Biochemist: The target is an HNH endonuclease from Streptomyces.

Target sequence: MSSGTMRSLKKRVTARDNDTCYVCGRERQEDETFDLEHITPISQGGSARDLDNLGLICAEDHLIKSKAEAAQANRSRARRSRRPEG

Starting minibinder: SREERERLLRRIRELAKKLRSADPDEIRETYRQFRAAVEELVEVSPEGSAQARWARRFLRRQDPLPSWLELLVEDLREEDEEAAERRRRRQ

Modelled complex:
Amino acid sequence: MSSGTMRSLKKRVTARDNDTCYVCGRERQEDETFDLEHITPISQGGSARDLDNLGLICAEDHLIKSKAEAAQANRSRARRSRRPEG
Amino acid sequence: SREERERLLRRIRELAKKLRSADPDEIRETYRQFRAAVEELVEVSPEGSAQARWARRFLRRQDPLPSWLELLVEDLREEDEEAAERRRRRQ
């Protein structure tokens, strides 16, 4: 997805959500940045451009979500490696 | 009322902090409580308020337990099991 499209979507989502984190509901402070985030990752079937699958996320919640998504990717690789004897 | 709204916002904030602590035995119930508090916030908030708009969008997503929270719980439980196994090996 192009950076121009992402900026346009972020602007629309920021206005829609009143600059509020979709996970915890807190408003963004002037000295921090919220990221635009796919609520359901595209890799799991989430829409890339549907505004209903987009939200702003604060740094604390983004870190936790990213950690969980990385663990999911590792488990998928490990399951392929841990197959029972064949 | 205003007092109810303020109490619910404090509870929502407290529940969000608890979710971030990632206690695997409590995450599912904490999320259910968080979602219930957001439902109550819609009922007590002025229709055009920022809180009501956020709450309605949150609830409309129809995600009673986000998959990333389930994965976090699984990861934390695996870490605990690995730590327990390491303790047994030292004996």

Structural biologist: All the structures and binding outcomes here are computed predictions, not measurements.

Biochemist: What is the binding consequence of R20K+W68E?

Structural biologist: Reduced binding is predicted, so the starting design remains the current lead. In its first helix, R20 forms a salt bridge with target D61 and lies against target E60 and I64. In the fourth, W68 covers target V23, I64 and K65. The mutant cannot be placed reliably. Putting a charge against that largely nonpolar patch is a plausible cost, though either swap could contribute.

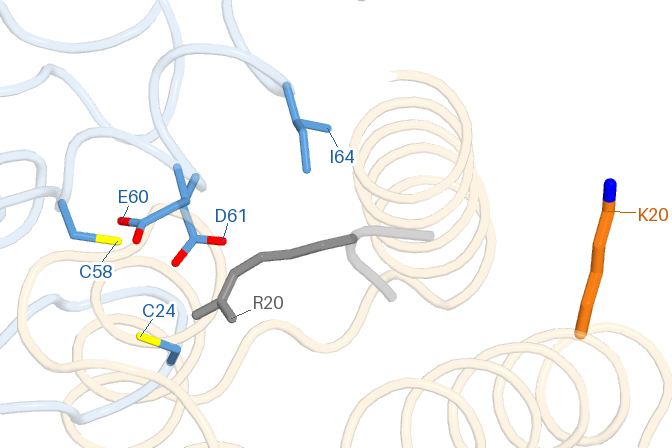
R20K overlaid on the earlier pose near target E60, D61 and I64, with the old side chain gray, the new one orange and target residues blue. The close-ups each come from a single predicted structure, whose polar contacts are dashed; the description keeps to bonds found in a majority of the models.

Biochemist: With R20N+F34W, is binding tightened or loosened?

Structural biologist: Greatly loosened, by the look of the prediction, with no dependable bound structure. Asparagine lacks the charge and reach that R20 brings to target D61. Binder F34, in the second helix, rests against target C24, where tryptophan may be too bulky.

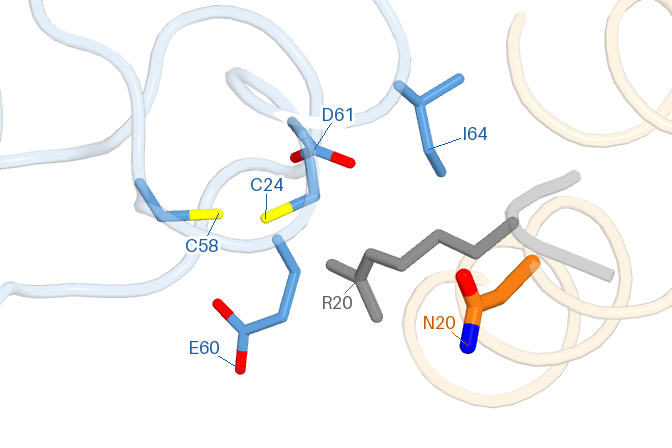
R20N overlaid on the earlier pose, with target E60, D61 and I64.

Biochemist: Is R13H+A50R enhancing, neutral or detrimental?

Structural biologist: Strongly enhancing in the model, and it becomes the current lead. Binder R13, in the first helix, had no persistent contact, whereas H13 settles against target R26. A mostly neutral ring probably suits that positive neighbour better. In the third helix, R50 touches target N18 as alanine did. Binder L71 loses a backbone hydrogen bond to target R75, yet the pair comes out well ahead.

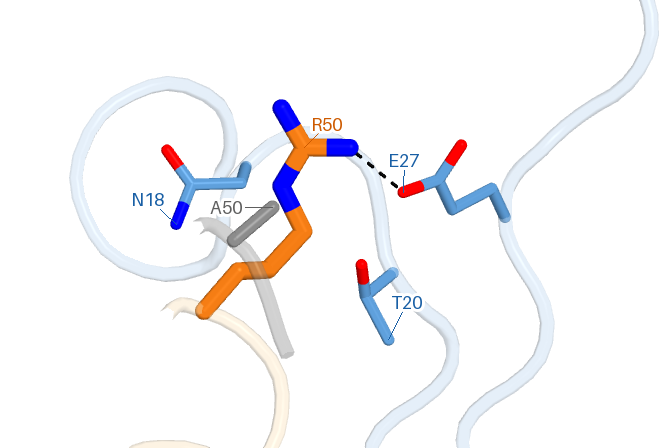
A50R beside target N18, T20 and E27.

Biochemist: What is the expected effect of F34V+R50K?

Structural biologist: It is expected to diminish binding sharply. Binder K50 stays against target N18 and adds a salt bridge to target E27, but V34 loses phenylalanine's light touch on target V23 and C24. Binder W54 also loses its hold on target Y22, including a hydrogen bond to the backbone. Smaller side chains may let the interface shift, and new contacts elsewhere apparently don't compensate.

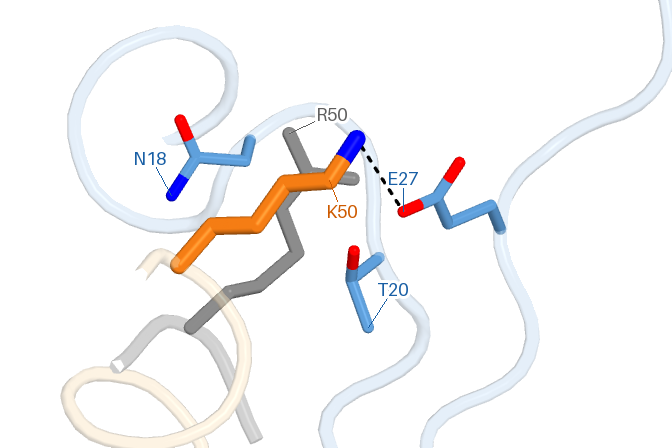
R50K beside target N18, T20 and E27.

Biochemist: Is W54V+E74W+D75Y a help, a hindrance or neither?

Structural biologist: A major predicted hindrance, leaving the binding mode uncertain. Binder W54, in the third helix, nestles against target T20, Y22, C24 and G25 and hydrogen-bonds to the backbone of target C21 and Y22. Valine has neither the broad ring nor its NH donor. The other swaps remove acids that pair with target R75, so the blame can't be divided.

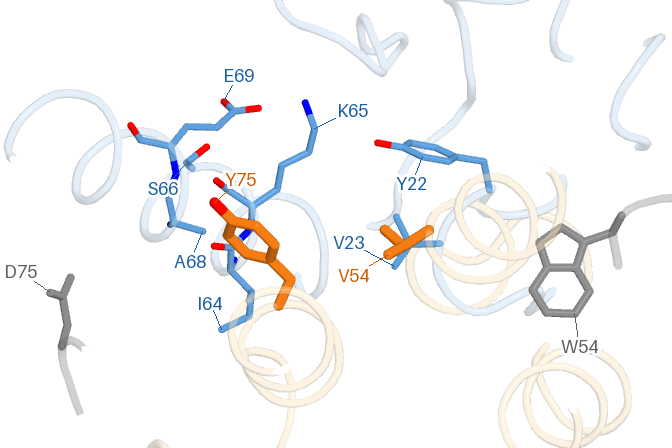
W54V and D75Y overlaid on the earlier pose, with target Y22, V23, I64 and K65.

Biochemist: What does R57Y+Q62V do to binding?

Structural biologist: Modelled binding becomes weaker. Binder R57, in the third helix, lies along target R16 despite their like charges and forms a salt bridge with target D52. Tyrosine only grazes target R16 and D17. In the binder's following loop, Q62 had no regular partner, and valine merely brushes target Y22. That probably doesn't repay the lost bridge.

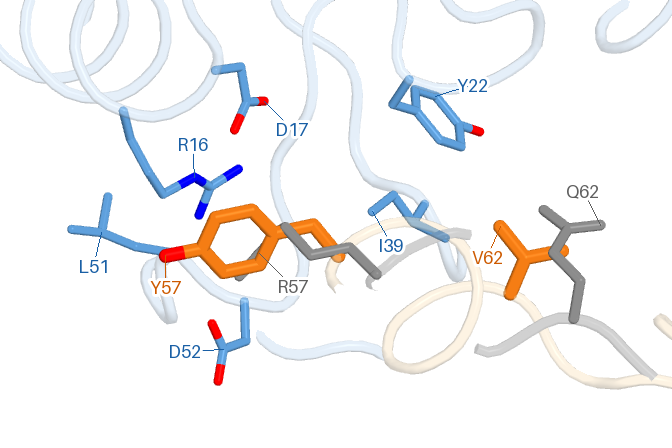
R57Y and Q62V with target R16, D17, Y22 and D52.

Biochemist: How would you sum up binding for R20E+L71M?

Structural biologist: Heavily reduced in the prediction, with no trustworthy placement. Glutamate at binder position 20 would face target E60 and D61, turning attraction into repulsion. Methionine replaces a fourth-helix leucine that rests on target Q72 and R75. That looks milder, but it isn't tested alone.

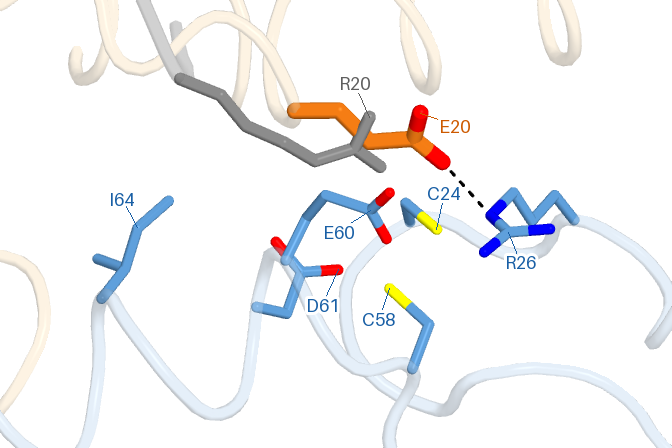
R20E among target R26, E60, D61 and I64.

Biochemist: Does R57H+Q62R+D75E tighten or loosen binding?

Structural biologist: It is predicted to loosen it greatly, and the complex is too uncertain to read. Histidine is a short, weakly charged substitute for R57 opposite target D52. Binder Q62 gave up no lasting contact, while lengthening binder D75 could upset its pairing with target R75.

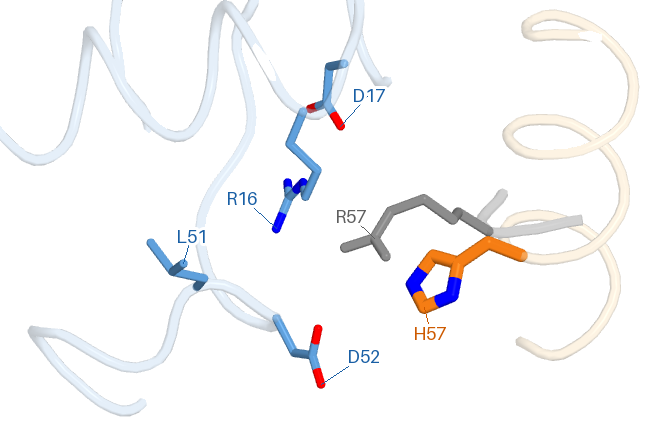
R57H overlaid on the earlier pose, with target R16, D17 and D52.

Biochemist: How would you classify R20K+R57A?

Structural biologist: Severely detrimental, as computed, with no convincing docked arrangement. Both binder arginines made salt bridges, R20 with target D61 and R57 with target D52. Alanine cannot replace the latter, and lysine keeps the charge of the former but loses the flat guanidinium group and its spread of hydrogen-bond donors.

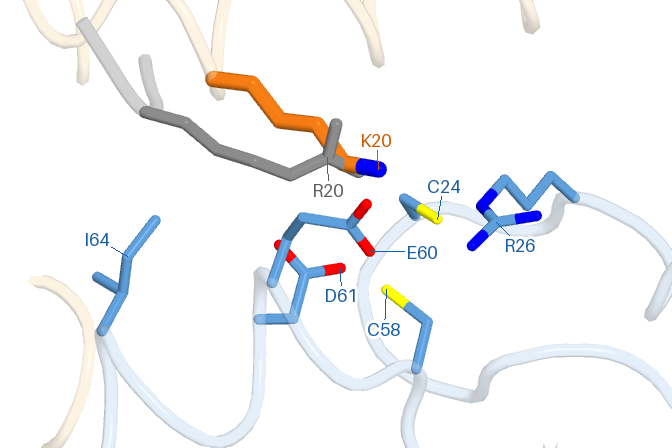
R20K among target R26, E60, D61 and I64.

Biochemist: What should I expect from I27V+R50A?

Structural biologist: It is expected to have essentially no effect, and the current lead stays. Binder position 27, in the second helix, makes no lasting target contact either way. Alanine at 50 touches target N18, as arginine did. Since undoing A50R seems to cost so little, I infer that R13H supplied most of the earlier gain.

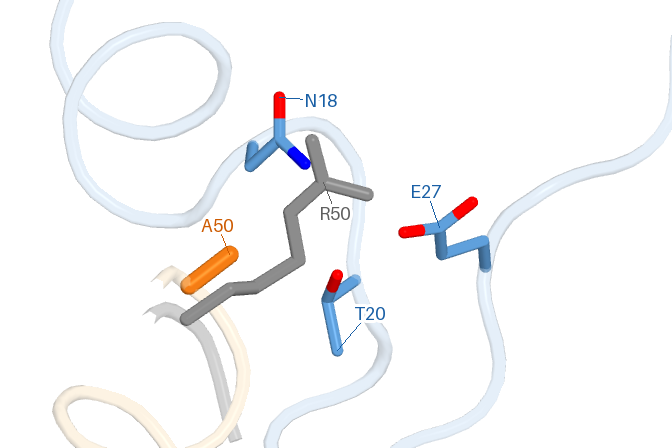
R50A beside target N18, T20 and E27.

Biochemist: What's your verdict on F58L+R61A+L71E?

Structural biologist: A large hindrance in the model, which finds no reliable fit. In the binder's third helix, F58 meets target V23 and R61 lies against target I39. Shrinking both probably leaves those hydrophobic side chains less covered. Glutamate at 71 might complement target R75, but its own effect is hidden.

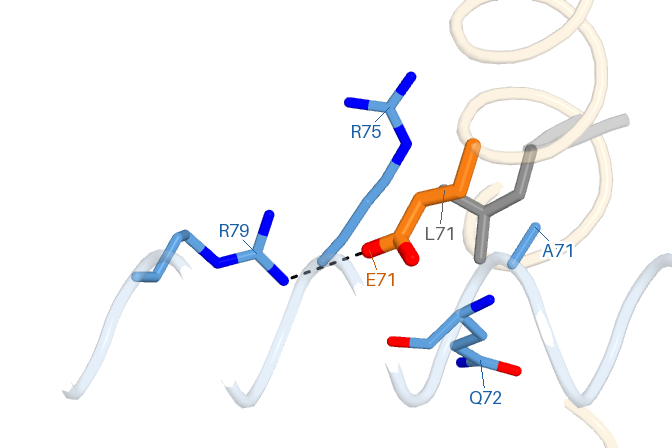
L71E near target A71, Q72 and R75.

Biochemist: What consequence does F34W+L72A have?

Structural biologist: Predicted binding becomes much weaker. Binder W34 presses more firmly on target V23 and C24 than phenylalanine did. In the fourth helix, L72 skimmed target I64, and alanine skims target I64 and A68. These contacts don't explain the drop. The swaps might disturb how the binder's own helices fit together.

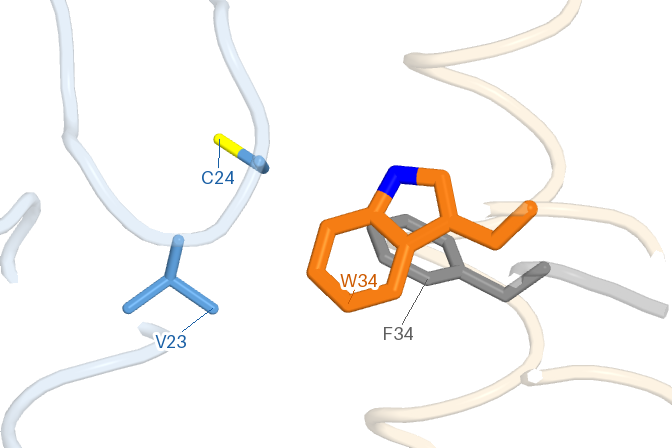
F34W beside target V23 and C24.

Biochemist: And the binding consequence of R20K+D75E?

Structural biologist: Greatly reduced binding is predicted, although both charges are preserved. Binder K20 bridges to target E60 as well as D61 and still meets target I64. Binder E75, however, rests on target A71 and loses aspartate's salt bridge to target R75. Side-chain geometry seems to matter at one or both sites.

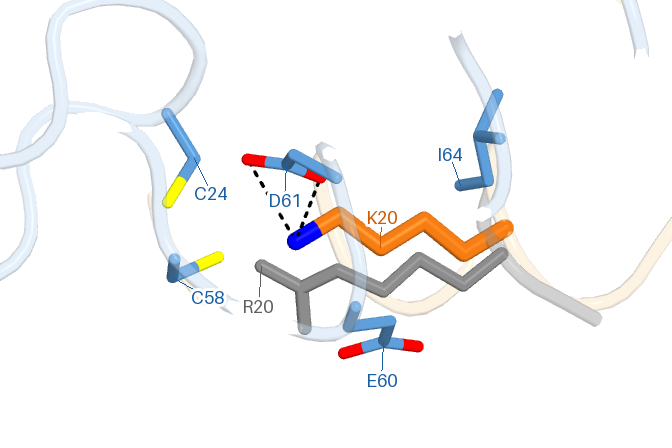
R20K near target E60, D61 and I64.

Biochemist: Tighter or looser with R20K+W68F+E78I?

Structural biologist: Much looser, going by the model. Binder K20 again pairs with target E60 and D61. F68 keeps tryptophan's contact with target I64 but trades target A68 for K65. Binder I78 touches target R75 without the salt bridge that glutamate made, and binder W54 loses its grip on target Y22. Those losses may outweigh anything lysine adds.

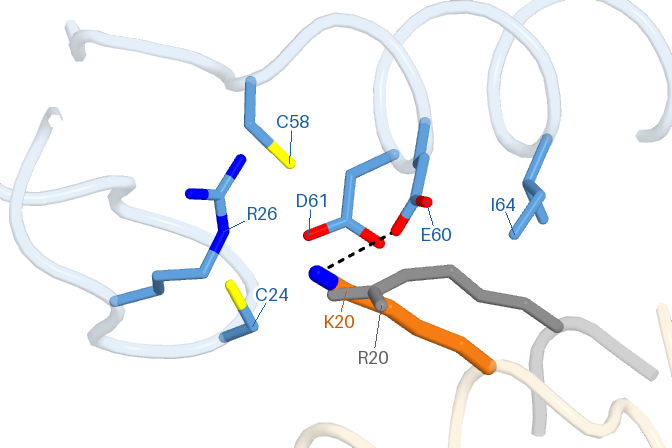
R20K among target C24, R26, E60, D61 and I64.

Biochemist: Where does S67Q+L71D fall: enhancing, neutral or detrimental?

Structural biologist: Enhancing, by prediction, and it becomes the current lead. Both swaps are in the fourth helix. Glutamine gives up serine's faint contact with target Q72. Binder D71 keeps leucine's contacts with target Q72 and R75 and adds target A71, while binder D75 gains a hydrogen bond to target N74. A short acid may suit this polar, positive surface, although D71 forms no salt bridge and isn't isolated.

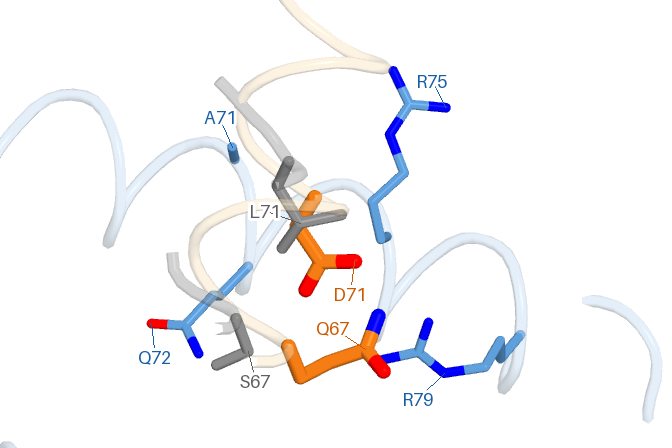
L71D and S67Q near target A71, Q72 and R75.

Biochemist: What effect do you expect from W54N+Q62R?

Structural biologist: It is expected to diminish binding greatly, and no credible complex emerges. Asparagine can donate hydrogen bonds, but can hardly reproduce W54's reach and coverage of the target loop from T20 to G25. Arginine at binder position 62 also puts a charge where glutamine grazed the hydrophobic target I39.

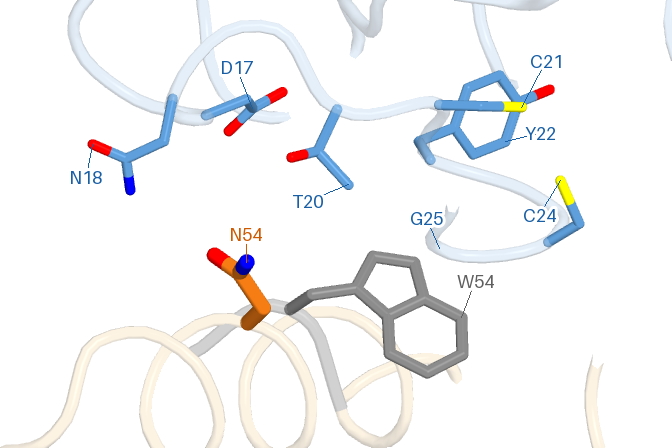
W54N overlaid on the earlier pose, with target T20, C21, Y22, C24 and G25.

Biochemist: Would F34L+D71N help or hinder?

Structural biologist: It is predicted to hinder badly, leaving the binder's position unresolved. Leucine removes the ring that sat lightly against target V23 and C24. Asparagine keeps D71's shape but drops its charge near target R75. Uncharged leucine was tolerated at 71 earlier, so charge alone is an unconvincing explanation, and F34L may matter too.

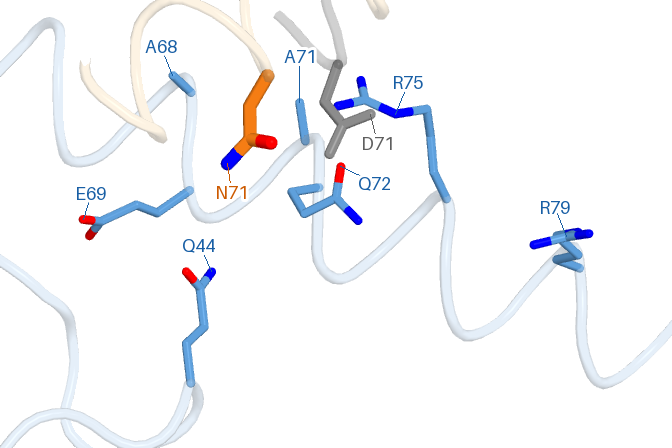
D71N near target A71, Q72 and R75.

Biochemist: What happens to binding with R20Y+Q62F?

Structural biologist: Computed binding becomes far weaker, with no arrangement I would trust. Tyrosine cannot keep R20's salt bridge to target D61. Phenylalanine could suit target I39 better than binder Q62 does, but this pairing can't tell us.

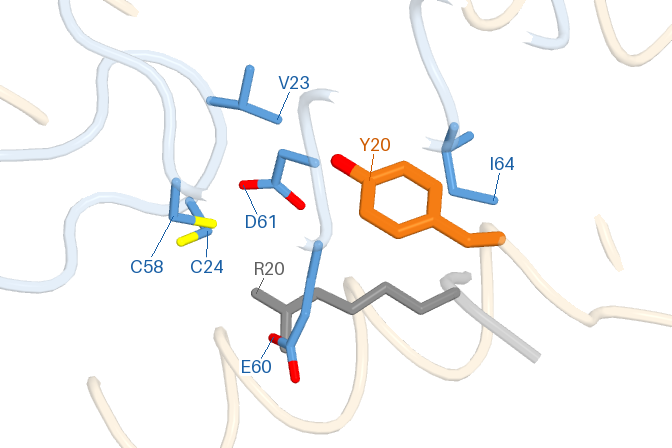
R20Y overlaid with target E60, D61 and I64.

Biochemist: How would you sum up P24A+Q62F+P64R?

Structural biologist: Enhanced binding is predicted, making it the current lead. Where glutamine only brushed target I39, binder F62 lies against both I39 and target Y22. Binder W68 gains contacts with target V23, I64 and K65, while binder D71 loses target A71 and R75, and binder L72 loses target K67. Binder positions 24 and 64 have no persistent target contact before or after, though removing prolines could let the backbone adjust. The new aromatic contact is the likeliest contributor, which would point to R20Y as the previous mutant's problem.

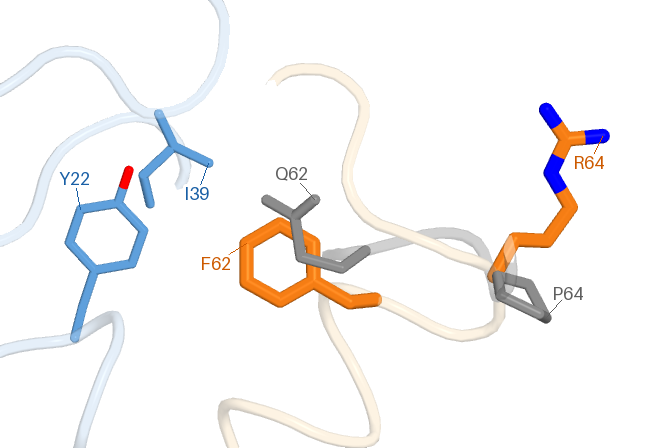
Q62F and P64R with target Y22 and I39.

Biochemist: Which design is best overall?

Structural biologist: That one, carrying R13H+P24A+A50R+Q62F+P64R+S67Q+L71D. Its interface is confidently modelled, and it is predicted to bind far better than the start.

Final sequence: SREERERLLRRIHELAKKLRSADADEIRETYRQFRAAVEELVEVSPEGSRQARWARRFLRRFDRLPQWLEDLVEDLREEDEEAAERRRRRQ

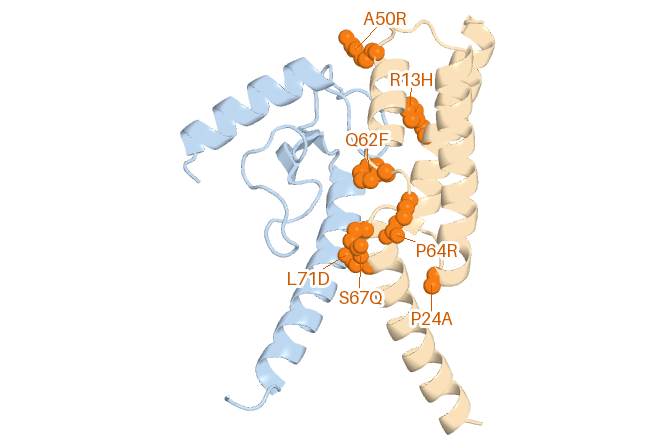
The whole final complex, with the target pale blue, the binder pale orange and side chains that differ from the start as orange spheres.

Biochemist: What does this target want from a binder?

Structural biologist: The predictions favor aromatic side chains over its nonpolar patches. Binder W54 covers the target loop from T20 to G25 and hydrogen-bonds to its backbone, F62 meets target Y22 and I39, and W68 covers target V23, I64 and K65.

Around those, they favor matched charges: binder R20 against target D61, R57 within reach of target D17 or D52, and acidic E74, D75 and E78 around target R75, with binder E79 pairing with target K67. Histidine at binder position 13 appears to suit target R26, a short aspartate at 71 fits beside target Q72, and R61 helps cover target I39. Binder position 50 seems comfortable with alanine or arginine.

They argue against shrinking W54, removing the acids facing target R75, or replacing R20, R57 or F34. Even lysine at 20 appears only in mutants predicted to bind worse, as does every replacement for F34, despite its light target contact. Because swaps always came in combination, these preferences are inferences, and an extra contact or a preserved charge is no guarantee of better predicted binding.